Scientist: The target is a YbjN domain-containing protein, with this sequence: MAAETPTPNLGVQPPQPGPPPGSVVPDQDLVQQILDQAELKYVVDDEGDLAAPWEQFRTYFMFRGEGDELVFAVRTFYDRPHTMEEKPRLLESIDDWNRRTLWPKVYSHTHDDGTVRLIGEAQMLIGTGVTLEHFTCSTISWVRAAIEFDKWLAELLGLA

The starting design is a 63-residue minibinder: SRAKMTEAELRAIFAELREQIERGNYDPDNMRGFIRYLAEKNPDSPFVREQAEELLEMLRRAQ

Where do they meet?

Colleague: Mostly along the binder's second helix. Its Asn30 nestles against target Leu40, Lys41 and Trp54, and hydrogen-bonds to the backbone of target Lys41 and Pro53. Binder Phe34 and Tyr37 cover a patch around Val43, on a target strand. Binder Arg32 and Arg36 form salt bridges with Glu55, in a target loop. These structures and the effect of every mutation are computed, not measured.

Scientist: Call the best design so far the template, and compare each mutant with it. What does D29H do to binding?

Colleague: It is predicted to weaken binding greatly. Binder Asp29, at the start of the second helix, shares a backbone-to-backbone hydrogen bond with target Glu55, despite their like charges. Histidine would remove that repulsion, yet the mutant has no reliable placement on the target. Its ring may fit poorly there, but the contacts don't settle the cause.

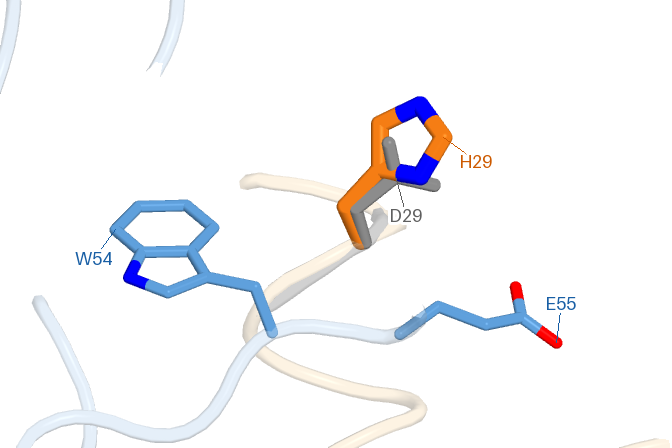
D29H is overlaid on the template's pose near target Trp54 and Glu55, with the old side chain gray, the new one orange and target residues blue. Here and below, any dashes link polar atoms that lie close in one sampled model; the text counts only contacts that most of the models share.

Scientist: Does F34N with Y37R do anything to binding at all?

Colleague: Yes, predicted binding falls sharply, and no convincing complex forms. In the template, Phe34 lies against target Lys41, Tyr42, Val43 and Pro53, and Tyr37 against target Val43 and Arg58. Polar replacements probably strip the hydrophobic cover from this patch, though neither mutation can be blamed alone.

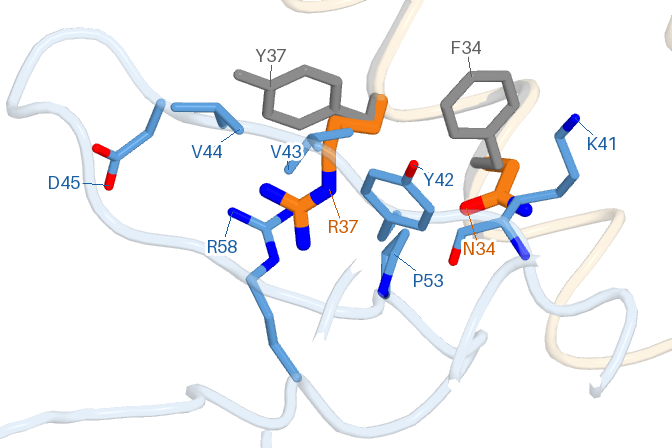
F34N and Y37R are overlaid on the template's pose beside target Lys41, Tyr42, Val43, Pro53 and Arg58.

Scientist: Is the mutant with N30M and E40K worth synthesizing if I want tighter binding?

Colleague: No, it is expected to bind far worse. The binder docks differently, with Met30 against target Gln37 and Thr136. Binder Glu40, further along the second helix, only grazes target Arg58, and its replacement finds no lasting partner. Methionine cannot make asparagine's side-chain hydrogen bonds, which may explain the shift, but the charge reversal could contribute.

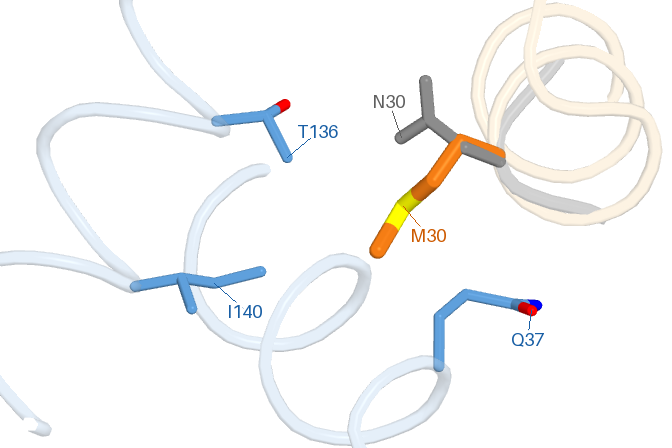
N30M appears near target Gln37, Thr136 and Ile140, with the template overlaid on the new pose.

Scientist: Is N30W with G33P likely to harm binding?

Colleague: Yes, severe harm is predicted, and the binder's position becomes uncertain. Tryptophan is much bulkier than Asn30 and lacks its amide. Binder Gly33 lightly brushes target Pro53, Trp54 and Glu55, and proline there could distort the second helix. Either mutation might be enough.

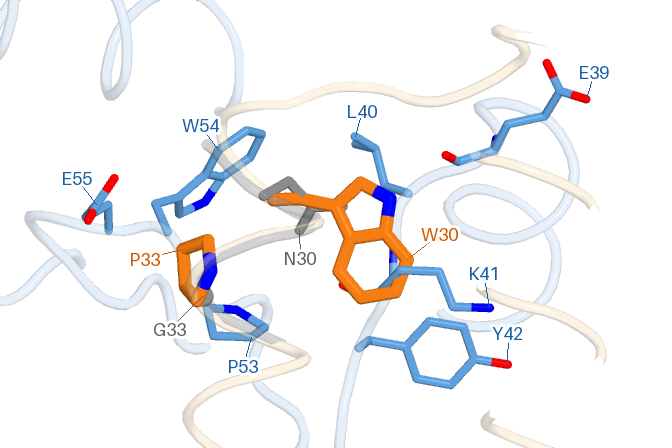
N30W and G33P are overlaid on the template's pose among target Leu40, Lys41, Pro53, Trp54 and Glu55.

Scientist: Compared with the template, does R36E with E40L improve binding?

Colleague: No, modelled binding declines. Binder Arg36 loses its salt bridge to target Glu55, and neither new side chain keeps a steady contact, although binder Met31 now touches target Lys41. Putting an acid near target Glu55 is a plausible cost, but it isn't separated from the effect of E40L.

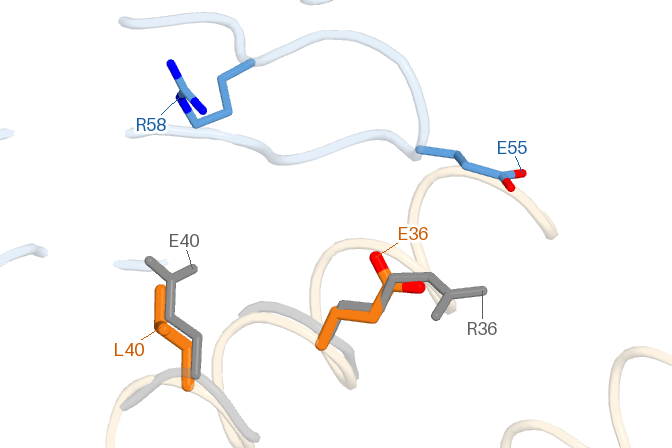
R36E and E40L are shown with target Glu55 and Arg58.

Scientist: What do D29S and Y37L together do to binding?

Colleague: They strengthen predicted binding, so this mutant becomes the template. Binder Ser29 hydrogen-bonds to the backbone of target Glu55 without the charge repulsion, and rests against target Trp54. Binder Leu37 keeps the contacts with target Val43 and Arg58 and adds Pro53. Elsewhere, binder Gln20 bonds to the backbone of target Glu39, and binder Met31 meets target Lys41, while the binder's own Lys41 loses a salt bridge to target Asp46. Less repulsion, better packing or both could account for the gain.

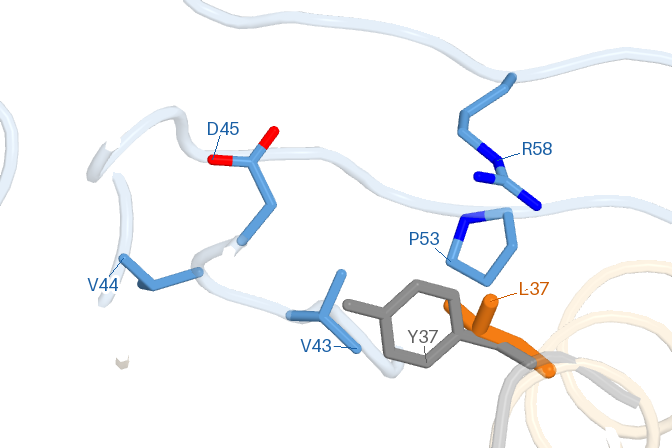
Y37L is shown beside target Val43, Pro53 and Arg58.

Scientist: On that new template, does N30Y do anything to binding?

Colleague: Yes, it is predicted to weaken it drastically, leaving no dependable pose. This mutation isolates binder position 30. Asparagine's small amide bonds to the target backbone while fitting among target Leu40, Lys41 and Trp54, and a tyrosine ring probably can do neither.

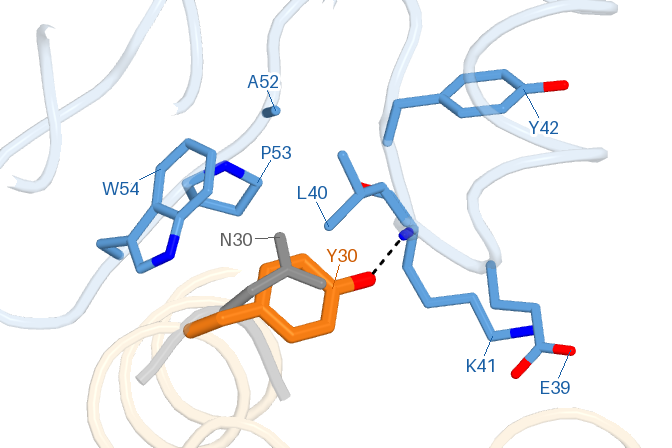
N30Y is shown among target Leu40, Lys41, Pro53 and Trp54.

Scientist: Is R23V with L37N worth making for tighter binding?

Colleague: No, it is expected to bind worse. Arg23, in the binder's first helix, forms a salt bridge with target Glu39 that valine cannot, and binder Gln20 and Asn25 also lose contacts with that glutamate. Binder Asn37 only skims target Val43 and Arg58, and binder Met31 leaves target Lys41. Both lost polar contacts and lost packing may matter.

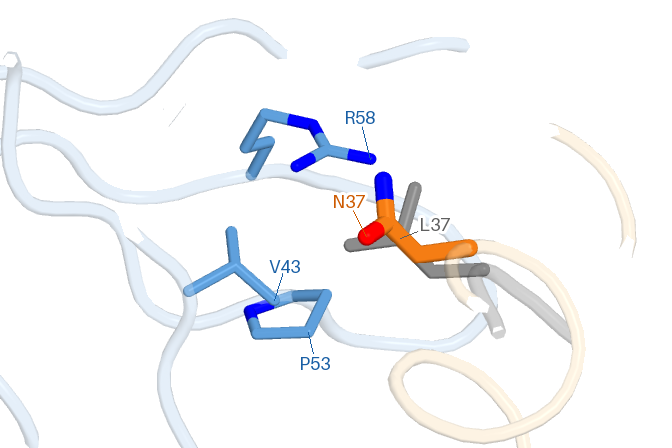
L37N is shown with target Val43, Pro53 and Arg58.

Scientist: Is F34H likely to be harmful?

Colleague: Yes, predicted binding weakens. Binder His34 still touches target Lys41, but gives up phenylalanine's contacts with target Tyr42, Val43 and Pro53. A new hydrogen bond from binder Gln20 to target Lys41 doesn't compensate. The smaller, more polar ring seems a poor cover for this largely nonpolar patch.

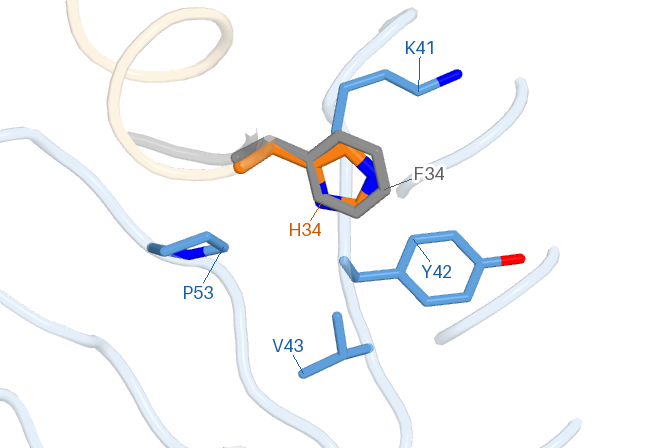
F34H is shown against target Lys41, Tyr42, Val43 and Pro53.

Scientist: Does the R32T version bind better than the template?

Colleague: No, computed binding is on a par, so the template stays. Threonine leans on target Glu55, as binder Arg32 does in this template. The salt bridge from binder Arg23 to target Glu39 disappears, as does the contact of binder Phe34 with target Tyr42, at no evident net cost. Position 32 apparently doesn't need a positive charge.

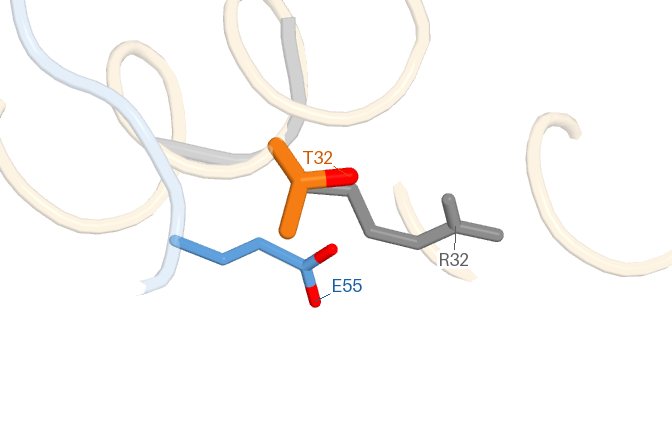
R32T is shown next to target Glu55.

Scientist: What do R23N and G33L do to binding?

Colleague: They greatly weaken it in the prediction, and no trustworthy pose emerges. Asparagine cannot replace the salt bridge from binder Arg23 to target Glu39. Leucine, meanwhile, may be too large for the space between the binder helix and target Pro53, Trp54 and Glu55. Their shares of the loss are unknown.

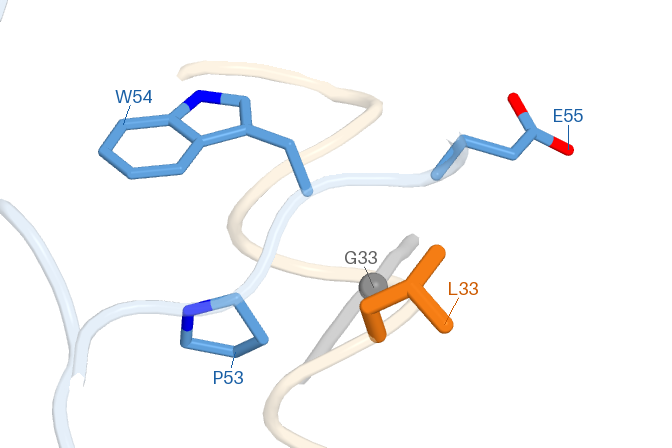
G33L is shown facing target Pro53, Trp54 and Glu55.

Scientist: Does G33A do anything at all?

Colleague: Yes, it strengthens predicted binding, and joins D29S and Y37L in the template. Binder Ala33 sits snugly against target Pro53, Trp54 and Glu55, which glycine hardly reaches. The methyl group probably fills a small gap, and alanine also favors a helix. The gain comes even though binder Ser29 loses its backbone-to-backbone bond with target Glu55 and binder Phe34 loses touch with target Pro53.

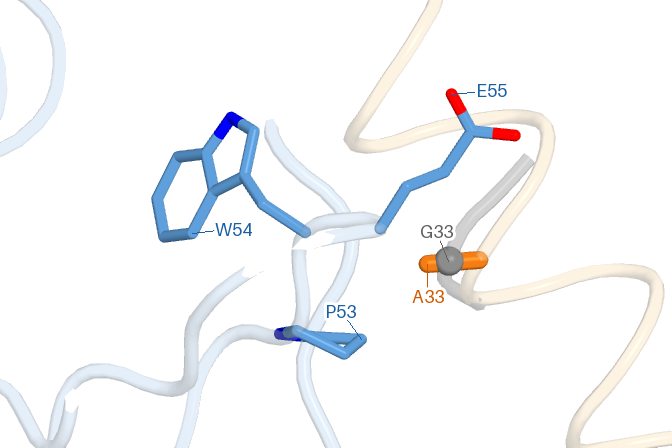
G33A is shown facing target Pro53, Trp54 and Glu55.

Scientist: Is F34Y worth synthesizing for tighter binding?

Colleague: Probably not; predicted binding looks unchanged, and the template keeps Phe34. Tyrosine holds the contacts with target Lys41 and Val43 and adds Tyr42. The six-membered ring common to both side chains seems to do the work.

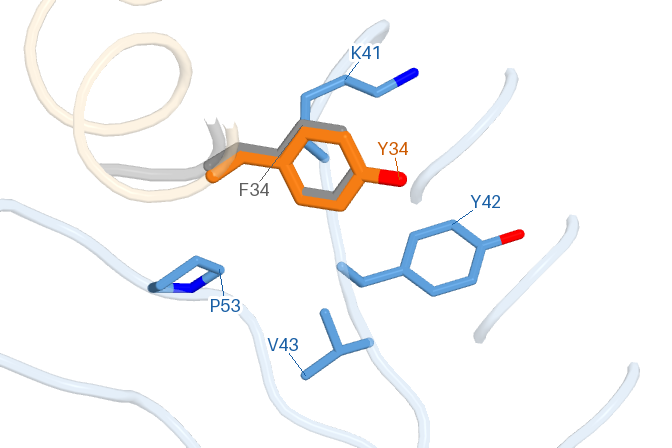
F34Y is shown against target Lys41, Tyr42, Val43 and Pro53.

Scientist: Is A33M with R36P likely to hurt?

Colleague: Yes, modelled binding is far worse, with no well-defined complex. Methionine may overfill the space where binder Ala33 fits. Proline removes the salt bridge from binder Arg36 to target Glu55 and probably disrupts the second helix. These effects can't be told apart here.

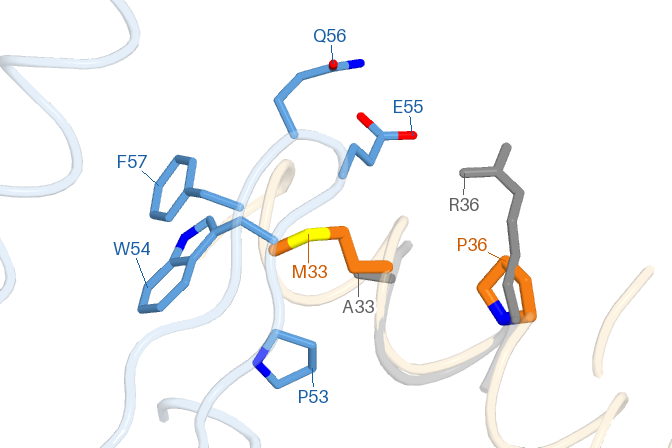
A33M and R36P are overlaid on the template's pose near target Pro53, Trp54, Glu55, Gln56 and Phe57.

Scientist: Against the template, does I13V with F34Y improve binding?

Colleague: No, predicted binding is about the same, and neither mutation is kept. At position 13, in the binder's first helix, neither isoleucine nor valine has a steady target contact. Binder Tyr34 covers target Lys41 and Val43 as phenylalanine does, in line with the neutral result for F34Y alone.

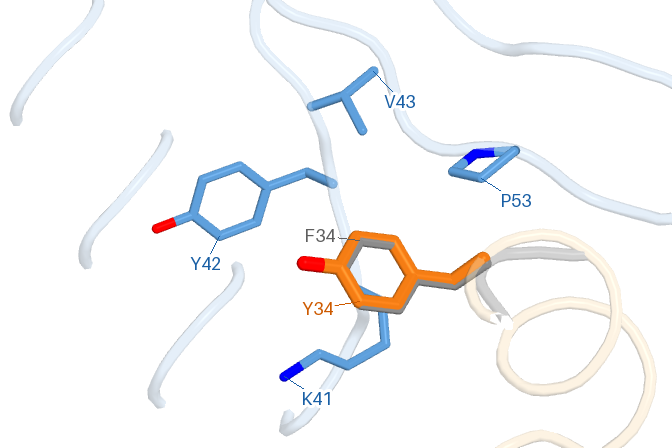
F34Y is shown with target Lys41, Tyr42, Val43 and Pro53.

Scientist: What do S29E and N30Q do to binding?

Colleague: They are predicted to weaken it severely. Binder Glu29 loses serine's hydrogen bond and brings a negative charge close to target Glu55 and Asp150. Binder Gln30 keeps asparagine's packing and its bond to the backbone of target Lys41, but not the bond to target Pro53. Binder Met31 also leaves target Lys41. Repulsion and an overlong amide are both plausible causes.

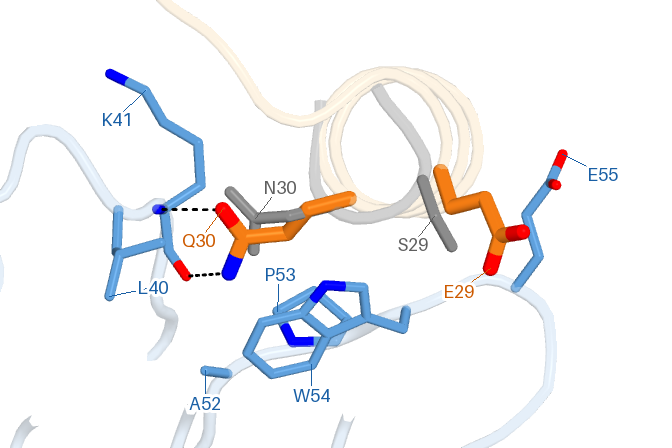
S29E and N30Q are shown among target Leu40, Lys41, Pro53, Trp54 and Glu55.

Scientist: Which design comes out best overall?

Colleague: The one carrying D29S, G33A and Y37L. It is predicted to bind better than the starting design, with a confidently modelled interface. Its sequence is: SRAKMTEAELRAIFAELREQIERGNYDPSNMRAFIRLLAEKNPDSPFVREQAEELLEMLRRAQ

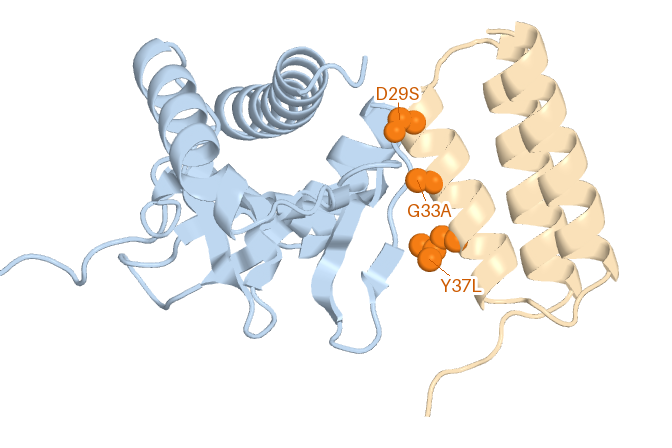
The whole final complex shows the target in pale blue and the binder in pale orange, with the side chains changed by D29S, G33A and Y37L as orange spheres.

Scientist: So what does this target want from a binder?

Colleague: The predictions favor a helix lying close against target Pro53, Trp54 and Glu55. They favor asparagine at binder position 30, bonding to the target backbone, and alanine at 33, where there seems to be room for little more than a methyl group. Position 34 suits phenylalanine or tyrosine over target Lys41 and Val43. A small, neutral serine at 29 and a hydrophobic leucine at 37 are favored as a pair. Binder arginines at 23 and 36 complement target Glu39 and Glu55, though their individual worth is untested, while position 32 tolerates threonine.

The predictions argue against replacing binder Asn30, and against histidine at 29 or 34. On the less direct evidence of paired mutations, they also discourage bulky side chains at 33, asparagine at 34 or 37, arginine at 37, glutamate near target Glu55, and proline within the binding helix.